Client: The target is a CCR4-Not complex component, a Not N-terminal domain-containing protein, possibly just one domain of it: MRYPAGEIDRCLKKVAEGVETFEDIWQKVHSAPNHNQKEKYEQELKKEIKKLQRLRDQIKAWISSSEIKDKKALQEARKNIEQVCTLIHI

The starting minibinder, 91 residues long, is: SRRRKRRILARLKRELDRAEKRAKSIRLFMLVNALIWIVHMTEDIVDRPSPISGEEARKLRRRARRLGKHPAIRGPGRGLIGILEELIAEA

Modelled complex:
Amino acid sequence: MRYPAGEIDRCLKKVAEGVETFEDIWQKVHSAPNHNQKEKYEQELKKEIKKLQRLRDQIKAWISSSEIKDKKALQEARKNIEQVCTLIHI
Amino acid sequence: SRRRKRRILARLKRELDRAEKRAKSIRLFMLVNALIWIVHMTEDIVDRPSPISGEEARKLRRRARRLGKHPAIRGPGRGLIGILEELIAEA
Repeated sequence: MRYPAGEIDRCLKKVAEGVETFEDIWQKVHSAPNHNQKEKYEQELKKEIKKLQRLRDQIKAWISSSEIKDKKALQEARKNIEQVCTLIHI
Repeated sequence: SRRRKRRILARLKRELDRAEKRAKSIRLFMLVNALIWIVHMTEDIVDRPSPISGEEARKLRRRARRLGKHPAIRGPGRGLIGILEELIAEA
């Protein structure tokens, strides 16, 4: 039985890249020298959060699928997204 | 009952989706999205065929309690906390 292994691998790569991008933009919001730059980085952060949400939805669908046997990498990617999305409250 | 919990969680998602669209600050936007994530994690626990982990539900309740203090999301936050308390009691 075959399932979308290549699609999963591309998604997992996008999660890793998205988490790094989120953390980078988050630091820039914190370090912004003025209100206009802070607003710019905040809008970029919103876009990145929406991208991560879409990836999380796809990962949730694969984790729920009985066709996927090894879910370890998917569950780790979900955990990474969830940790990133709650950072502002730790 | 599991069906009732699913109906409540679905309603909370709709309420939180509206709050996300209305959020005018990045802080509120991120709070709403964090609570949406916890709703998804709670749905996974409700839908799971295996026994519920009380520790998992207690961790989520702690986070939902911290996030749900903001007035704009306090209602959905309380609803989510209620579901998590039920899951903890069932563990």

Where do they meet?

Consultant: Along the binder's second helix. Its Ile26, Phe29 and Met30 cover a largely hydrophobic target patch that includes Phe22, Trp26, Leu45 and Ile49. Its middle faces target Gln53, Arg56 and Glu82, and its Glu43 and Asp44 reach the target's positively charged Lys60 and Arg78. Every structure and effect here is computed from a predicted complex, not measured.

Client: Take binder mutation Trp37Asn, midway along that helix. Keep or toss, binding-wise?

Consultant: Keep; predicted binding improves greatly. Trp37 lies against target Leu52, Gln53, Arg56, Ile81, Glu82 and Cys85. Asparagine covers less surface but hydrogen-bonds to Gln53, Arg56 and the Glu82 backbone. This spot seems to value polar partners over bulk. The design becomes the reference, the best so far, on which further mutations are made.

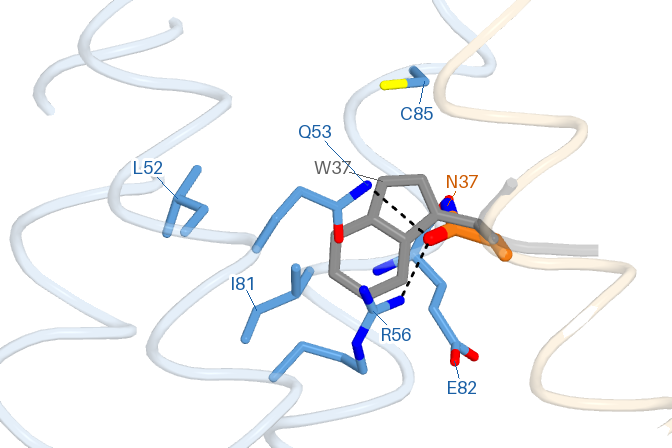
Trp37Asn beside target Gln53, Arg56 and Glu82, with the old side chain gray, the new one orange and target residues blue. Each close-up shows one of several predicted models, with close polar atoms joined by dashes; the text follows the consensus of the predictions, so the two can differ.

Client: Is complex formation favoured or disfavoured by His40Ser, one turn along?

Consultant: Favoured, in the prediction. His40 hydrogen-bonds to target Arg56 and Lys60, whereas serine bonds to Arg56 and Arg78. A small hydroxyl may fit better between the arginines, though contacts also shift elsewhere: binder Met30 gains packing, and Asn37 loses its bond to the target backbone. The reference now carries Asn37 and Ser40.

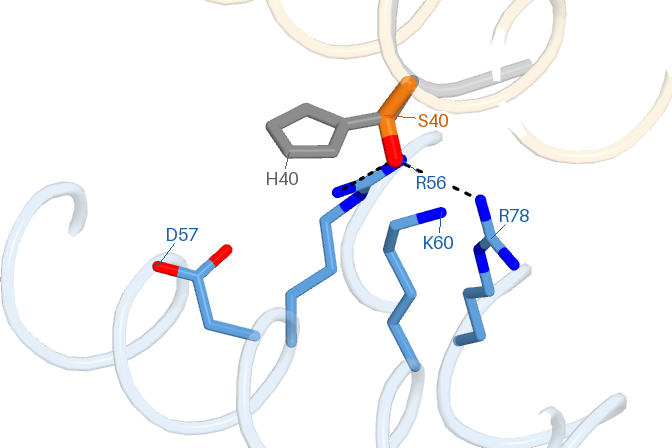
His40Ser among target Arg56, Asp57, Lys60 and Arg78.

Client: Does Asp44Gly, another turn along, sacrifice binding strength?

Consultant: Yes, predicted strength drops. Asp44 forms salt bridges with target Lys60 and Arg78, while glycine makes no lasting contact. Losing those charge pairs is the likely cost, and glycine can also loosen a helix. Asp44 stays.

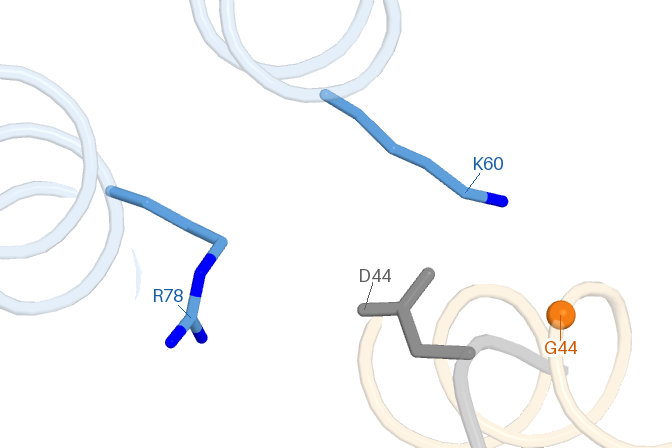
Asp44Gly with target Lys60 and Arg78.

Client: Up, down or flat: how does Asn33Ile, on the same helix, affect binding?

Consultant: Flat; predicted binding is about the same. Asn33 touches target Ile49 and hydrogen-bonds to Gln53. Isoleucine gives up the bond but rests against both residues and target Cys85, so the extra packing may repay the loss. The reference keeps Asn33.

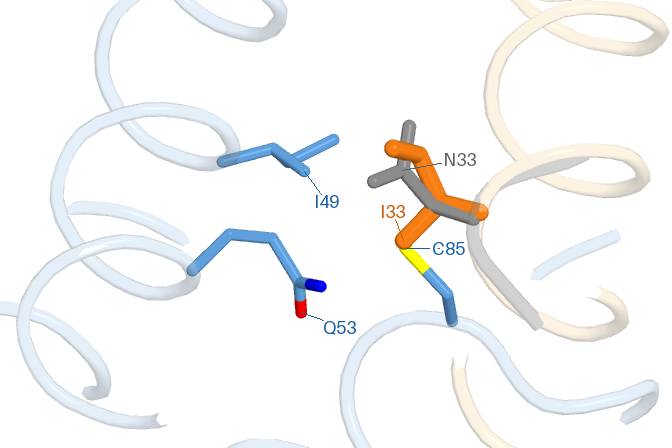
Asn33Ile with target Ile49, Gln53 and Cys85.

Client: Asn37Ser: keep or toss?

Consultant: Toss; modelled binding is much worse. Asparagine hydrogen-bonds to both Gln53 and Arg56 of the target and touches Glu82. Serine retains only a bond to Arg56, and binder Ser40 loses its own bond to that arginine. Serine is probably too short to span this polar cluster.

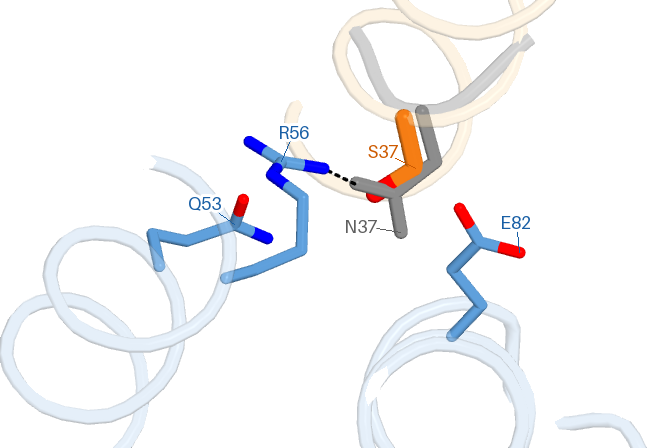
Asn37Ser with target Gln53, Arg56 and Glu82.

Client: Is the complex favoured or disfavoured by Phe29Lys, earlier in the second helix?

Consultant: Strongly disfavoured, by prediction. Phe29 lies across target Lys46, Ile49 and Lys50. The variant cannot be placed reliably on the target, so its contacts are unknown. Plausibly the ring suits Ile49 and the lysines' hydrocarbon stems, while another positive charge is repelled.

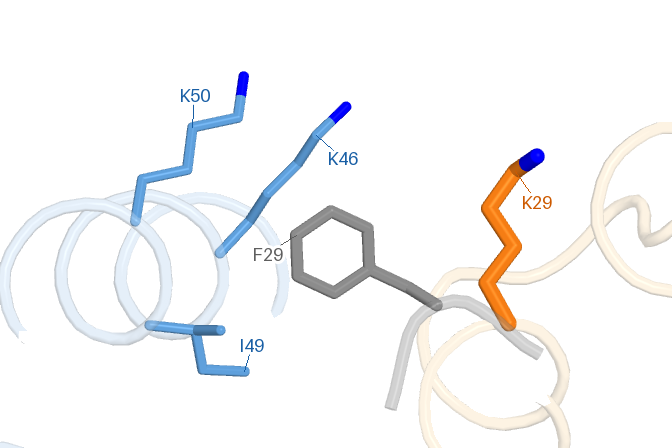
Phe29Lys with target Lys46, Ile49 and Lys50.

Client: Do Ala23Asp and Glu43Asp together sacrifice strength?

Consultant: Yes, a great deal of predicted strength. Ala23, in the loop before the second helix, only grazes target Lys46, while Glu43 forms a salt bridge with target Lys60. No dependable bound arrangement emerges for this design. The shorter acid might miss Lys60, or the new charge might disturb the loop; neither mutation can be singled out.

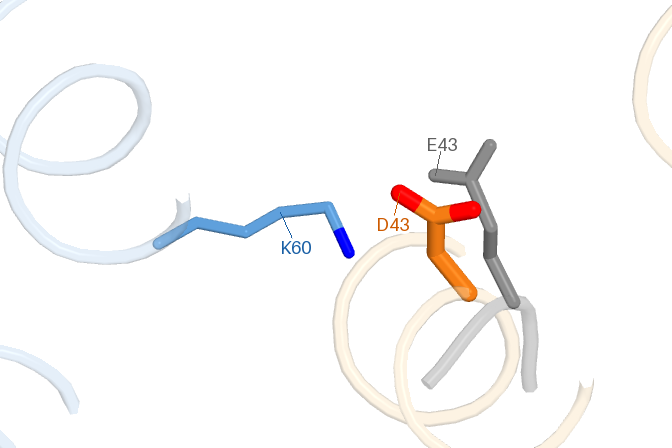
Glu43Asp near target Lys60, with the variant laid onto the earlier design's pose.

Client: Arg27Ile with Met41Arg, both in the second helix: up, down or flat?

Consultant: Up; binding is predicted to improve. Arg27 rests on target Ile90, which isoleucine merely brushes. Met41 touches target Glu82, and arginine turns that contact into a salt bridge while also lying against target Arg78, despite their like charges. The bridge is a plausible source of the gain, but the two mutations are not separated. Both join Asn37 and Ser40 in the reference.

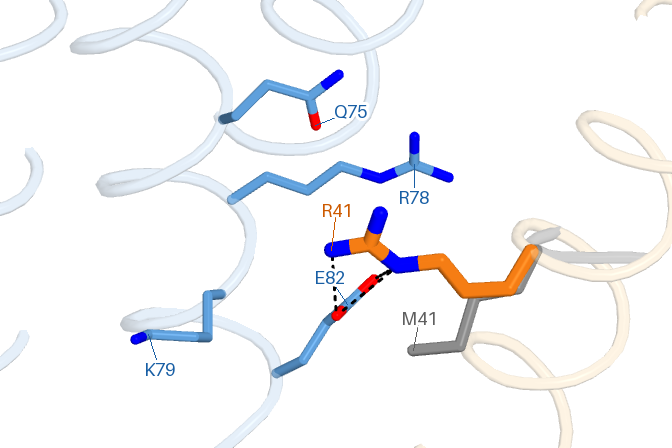
Met41Arg among target Gln75, Arg78, Lys79 and Glu82.

Client: Keep or toss Met30Gln with Leu67Arg?

Consultant: Toss; expected binding falls sharply. Met30 nestles among target Phe22, Trp26, Ile49, Cys85, His89 and Ile90, and Leu67, on the binder's third helix, meets target Leu87. The variant's placement is uncertain. Both mutations put polar groups where hydrophobic ones pack, so either or both could be responsible.

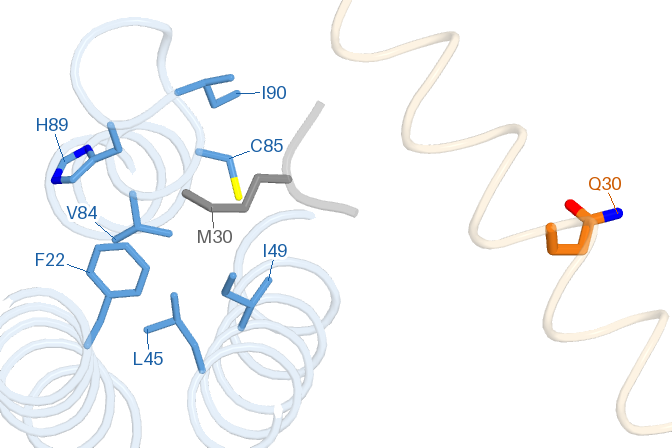
Met30Gln laid onto the earlier design's pose, near target Phe22, Ile49, Cys85, His89 and Ile90.

Client: Does Ile26Arg, near the start of the second helix, favour or disfavour the complex?

Consultant: It is predicted to disfavour it heavily. Binder Ile26 sits against target Glu42, Leu45 and Lys46. Arginine could in principle pair with Glu42, but no trustworthy complex emerges. Compact hydrophobic packing probably matters more here than a possible charge pair.

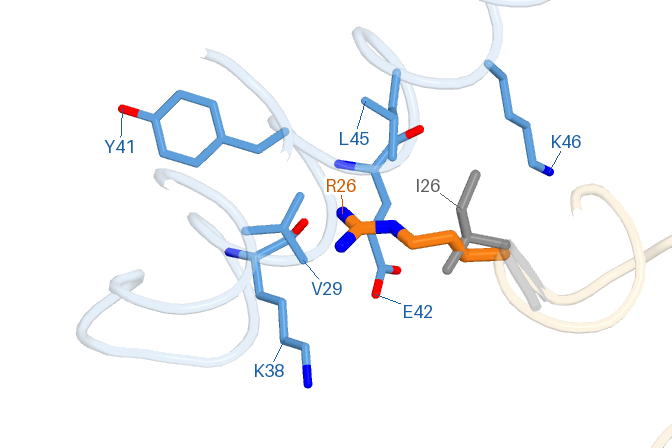
Ile26Arg laid onto the earlier design's pose, near target Glu42, Leu45 and Lys46.

Client: Is strength sacrificed by Asn37His plus Arg41Gln?

Consultant: Yes, the computed loss is large. Histidine still hydrogen-bonds to target Gln53 and Arg56, while glutamine replaces the salt bridge to target Glu82 with a hydrogen bond. Farther off, binder Met30 loses target Ile49 and Cys85, and binder Leu31 loses target Ile90. The missing charge pair could contribute, as could a bulkier residue 37 shifting the helix.

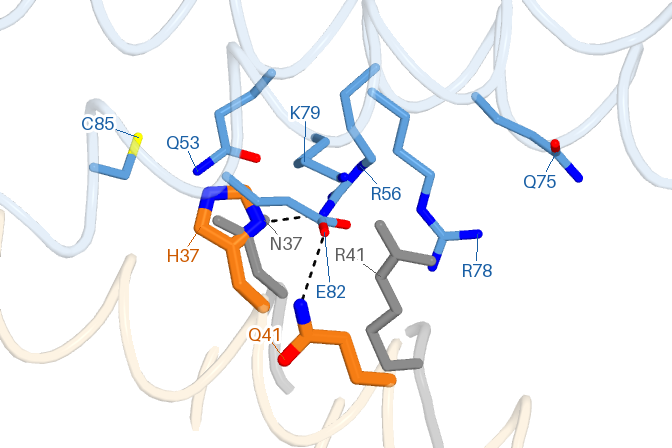
Asn37His and Arg41Gln with target Gln53, Arg56, Arg78, Glu82 and Cys85.

Client: And Asn37Gln alone: up, down or flat?

Consultant: Far down, in the prediction. Like asparagine, glutamine bonds to target Gln53 and Arg56 and touches Glu82, so the local contacts don't explain it. However, binder Met30 and Leu31 again lose target Cys85 and Ile90, respectively. One extra methylene may preserve the hydrogen bonds at the expense of packing elsewhere.

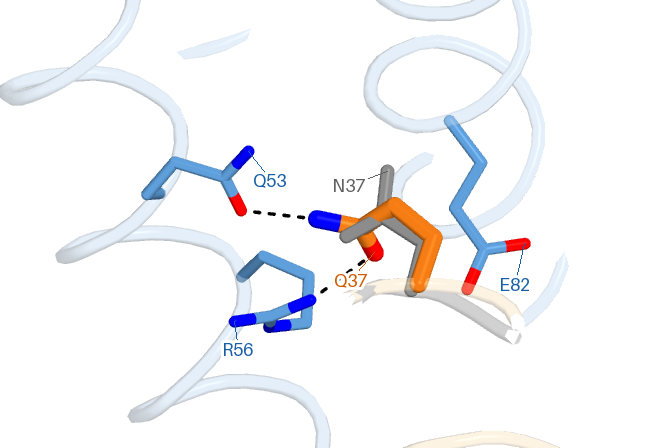
Asn37Gln with target Gln53, Arg56 and Glu82.

Client: Met30Tyr: keep or toss, for binding?

Consultant: Toss; predicted binding worsens greatly. Tyrosine retains methionine's contacts with target Phe22 and Ile49 and adds Leu87, but loses the target's Trp26, Cys85, His89 and Ile90. Flexible methionine seems to follow the shape of this pocket in a way that a rigid, hydroxyl-tipped ring cannot.

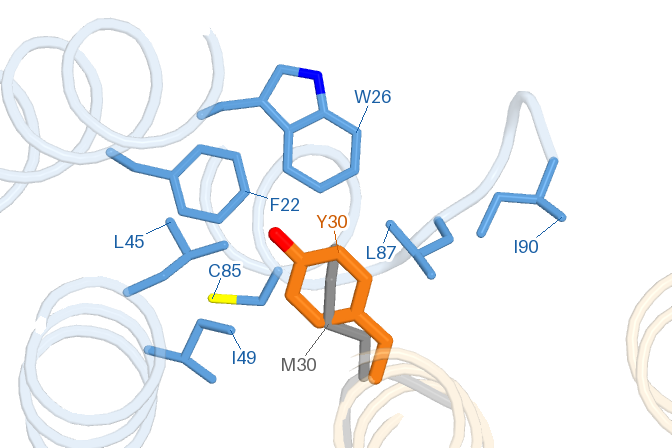
Met30Tyr among target Phe22, Trp26, Ile49, Cys85, Leu87 and Ile90.

Client: Is complex formation favoured or disfavoured by Asp44Arg with Leu67Met?

Consultant: Strongly disfavoured, as modelled. In the reference, Asp44 pairs with target Lys60 and Arg78, and Leu67 touches target Leu87; the variant has no reliable placement. Repulsion between arginine and those two positive residues is a natural suspect, consistent with Asp44Gly, but Leu67Met may share the blame.

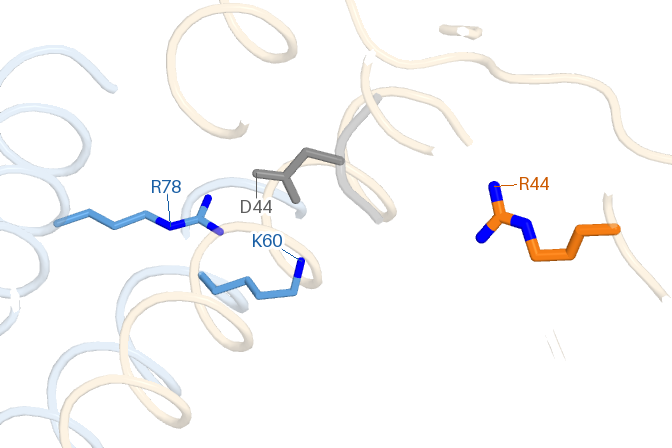
Asp44Arg laid onto the earlier design's pose, near target Lys60 and Arg78.

Client: Does Ile26Asp sacrifice binding strength?

Consultant: Yes, predicted strength falls steeply, and the bound geometry becomes uncertain. Aspartate offers little to replace isoleucine's packing against target Glu42, Leu45 and Lys46, and Glu42 may repel it. Together with Ile26Arg, this suggests that neither charge suits the position.

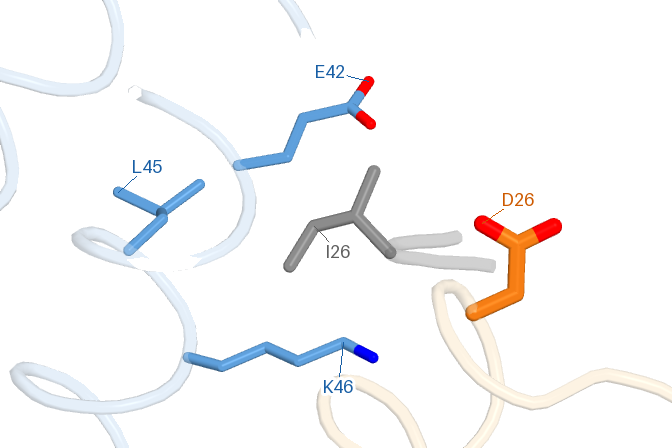
Ile26Asp laid onto the earlier design's pose, near target Glu42, Leu45 and Lys46.

Client: What about Ile26His: up, down or flat?

Consultant: Down, by a wide predicted margin. Again the complex is too uncertain to read new contacts from. Histidine is mostly neutral, so charge is unlikely to be the whole story. Its flat, polar ring probably substitutes poorly for a branched hydrocarbon against target Leu45.

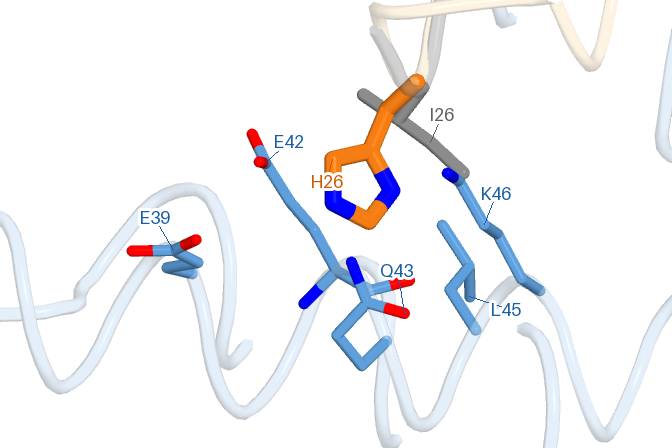
Ile26His laid onto the earlier design's pose, near target Glu42, Gln43, Leu45 and Lys46.

Client: Keep or toss Phe29Asp?

Consultant: Toss; computed binding is far weaker. An acid might look suited to target Lys46 and Lys50, yet the design finds no convincing position on the target. With lysine also faring badly here, the likely need is the ring's broad nonpolar surface over those residues and target Ile49.

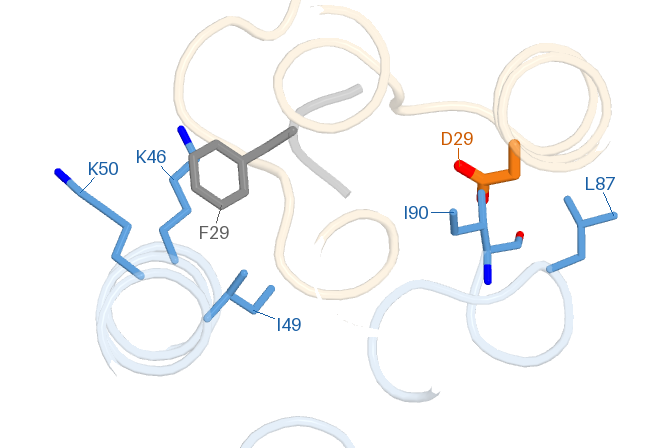
Phe29Asp with target Lys46, Ile49 and Lys50.

Client: Is the complex favoured or disfavoured by Ala34Leu, in the middle of the second helix?

Consultant: Disfavoured, and the predicted effect is large. Ala34 sits against target Cys85, and with leucine the binder cannot be placed with confidence. There is probably room for little more than a methyl group, so added bulk may push the helix away.

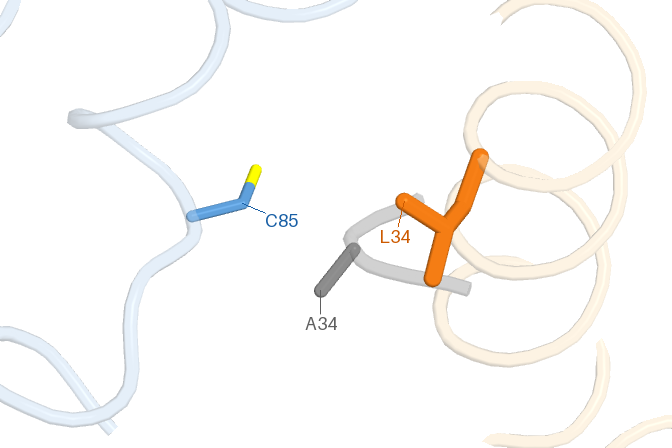
Ala34Leu with target Cys85.

Client: Do Leu31Ser and Arg41Glu, both on that helix, sacrifice strength?

Consultant: Yes, a severe loss is predicted. Leu31 touches target Ile90, whereas serine has no steady partner. At binder position 41, the salt bridge to target Glu82 gives way to two neighbouring negative charges, and binder Ser40 loses its bond to target Arg78. Lost packing and repulsion could both contribute.

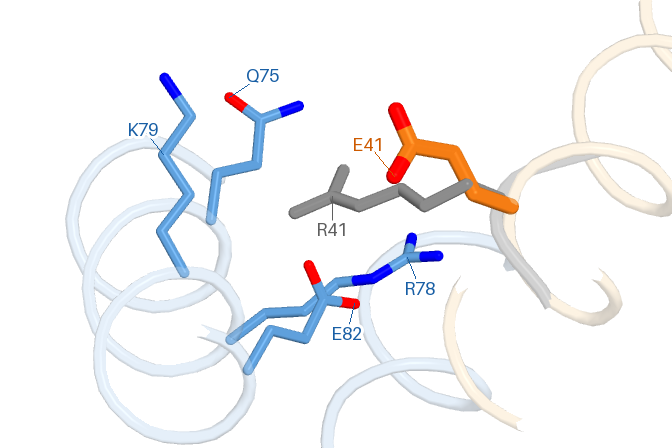
Arg41Glu among target Gln75, Arg78, Lys79 and Glu82.

Client: Which design is best overall?

Consultant: The one carrying Arg27Ile, Trp37Asn, His40Ser and Met41Arg. It is predicted to bind far better than the start, with a confidently modelled interface. Its sequence is: SRRRKRRILARLKRELDRAEKRAKSIILFMLVNALINIVSRTEDIVDRPSPISGEEARKLRRRARRLGKHPAIRGPGRGLIGILEELIAEA

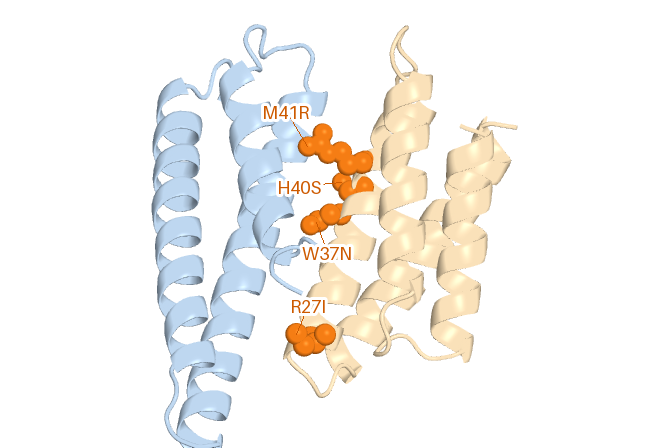
The whole final complex, with the target pale blue, the binder pale orange and side chains that differ from the start as orange spheres.

Client: So what does this target want from a binder?

Consultant: The predictions favour a helix whose binding face is hydrophobic at one end, polar in the middle and charged at the other end. At the hydrophobic end, that means branched Ile26 against target Leu45, aromatic Phe29 over target Ile49, and flexible Met30 in the pocket by target Phe22 and Trp26. Binder position 34 appears to need a small side chain, while position 33 accepts asparagine or isoleucine.

In the middle, they favour hydrogen-bonding groups of closely matched length: Asn37 for target Gln53 and Arg56, and Ser40 for target Arg56 and Arg78. Beyond that, they favour acidic Asp44 between target Lys60 and Arg78. Binder Arg41 and Glu43 add salt bridges, and Leu31 and Leu67 add packing near the target's C terminus, though the evidence for these four comes only from paired mutations.

The predictions argue against charged or polar replacements at binder positions 26 and 29, tyrosine at 30, bulk at 34, a shorter or larger side chain than asparagine at 37, and removing the acid at 44.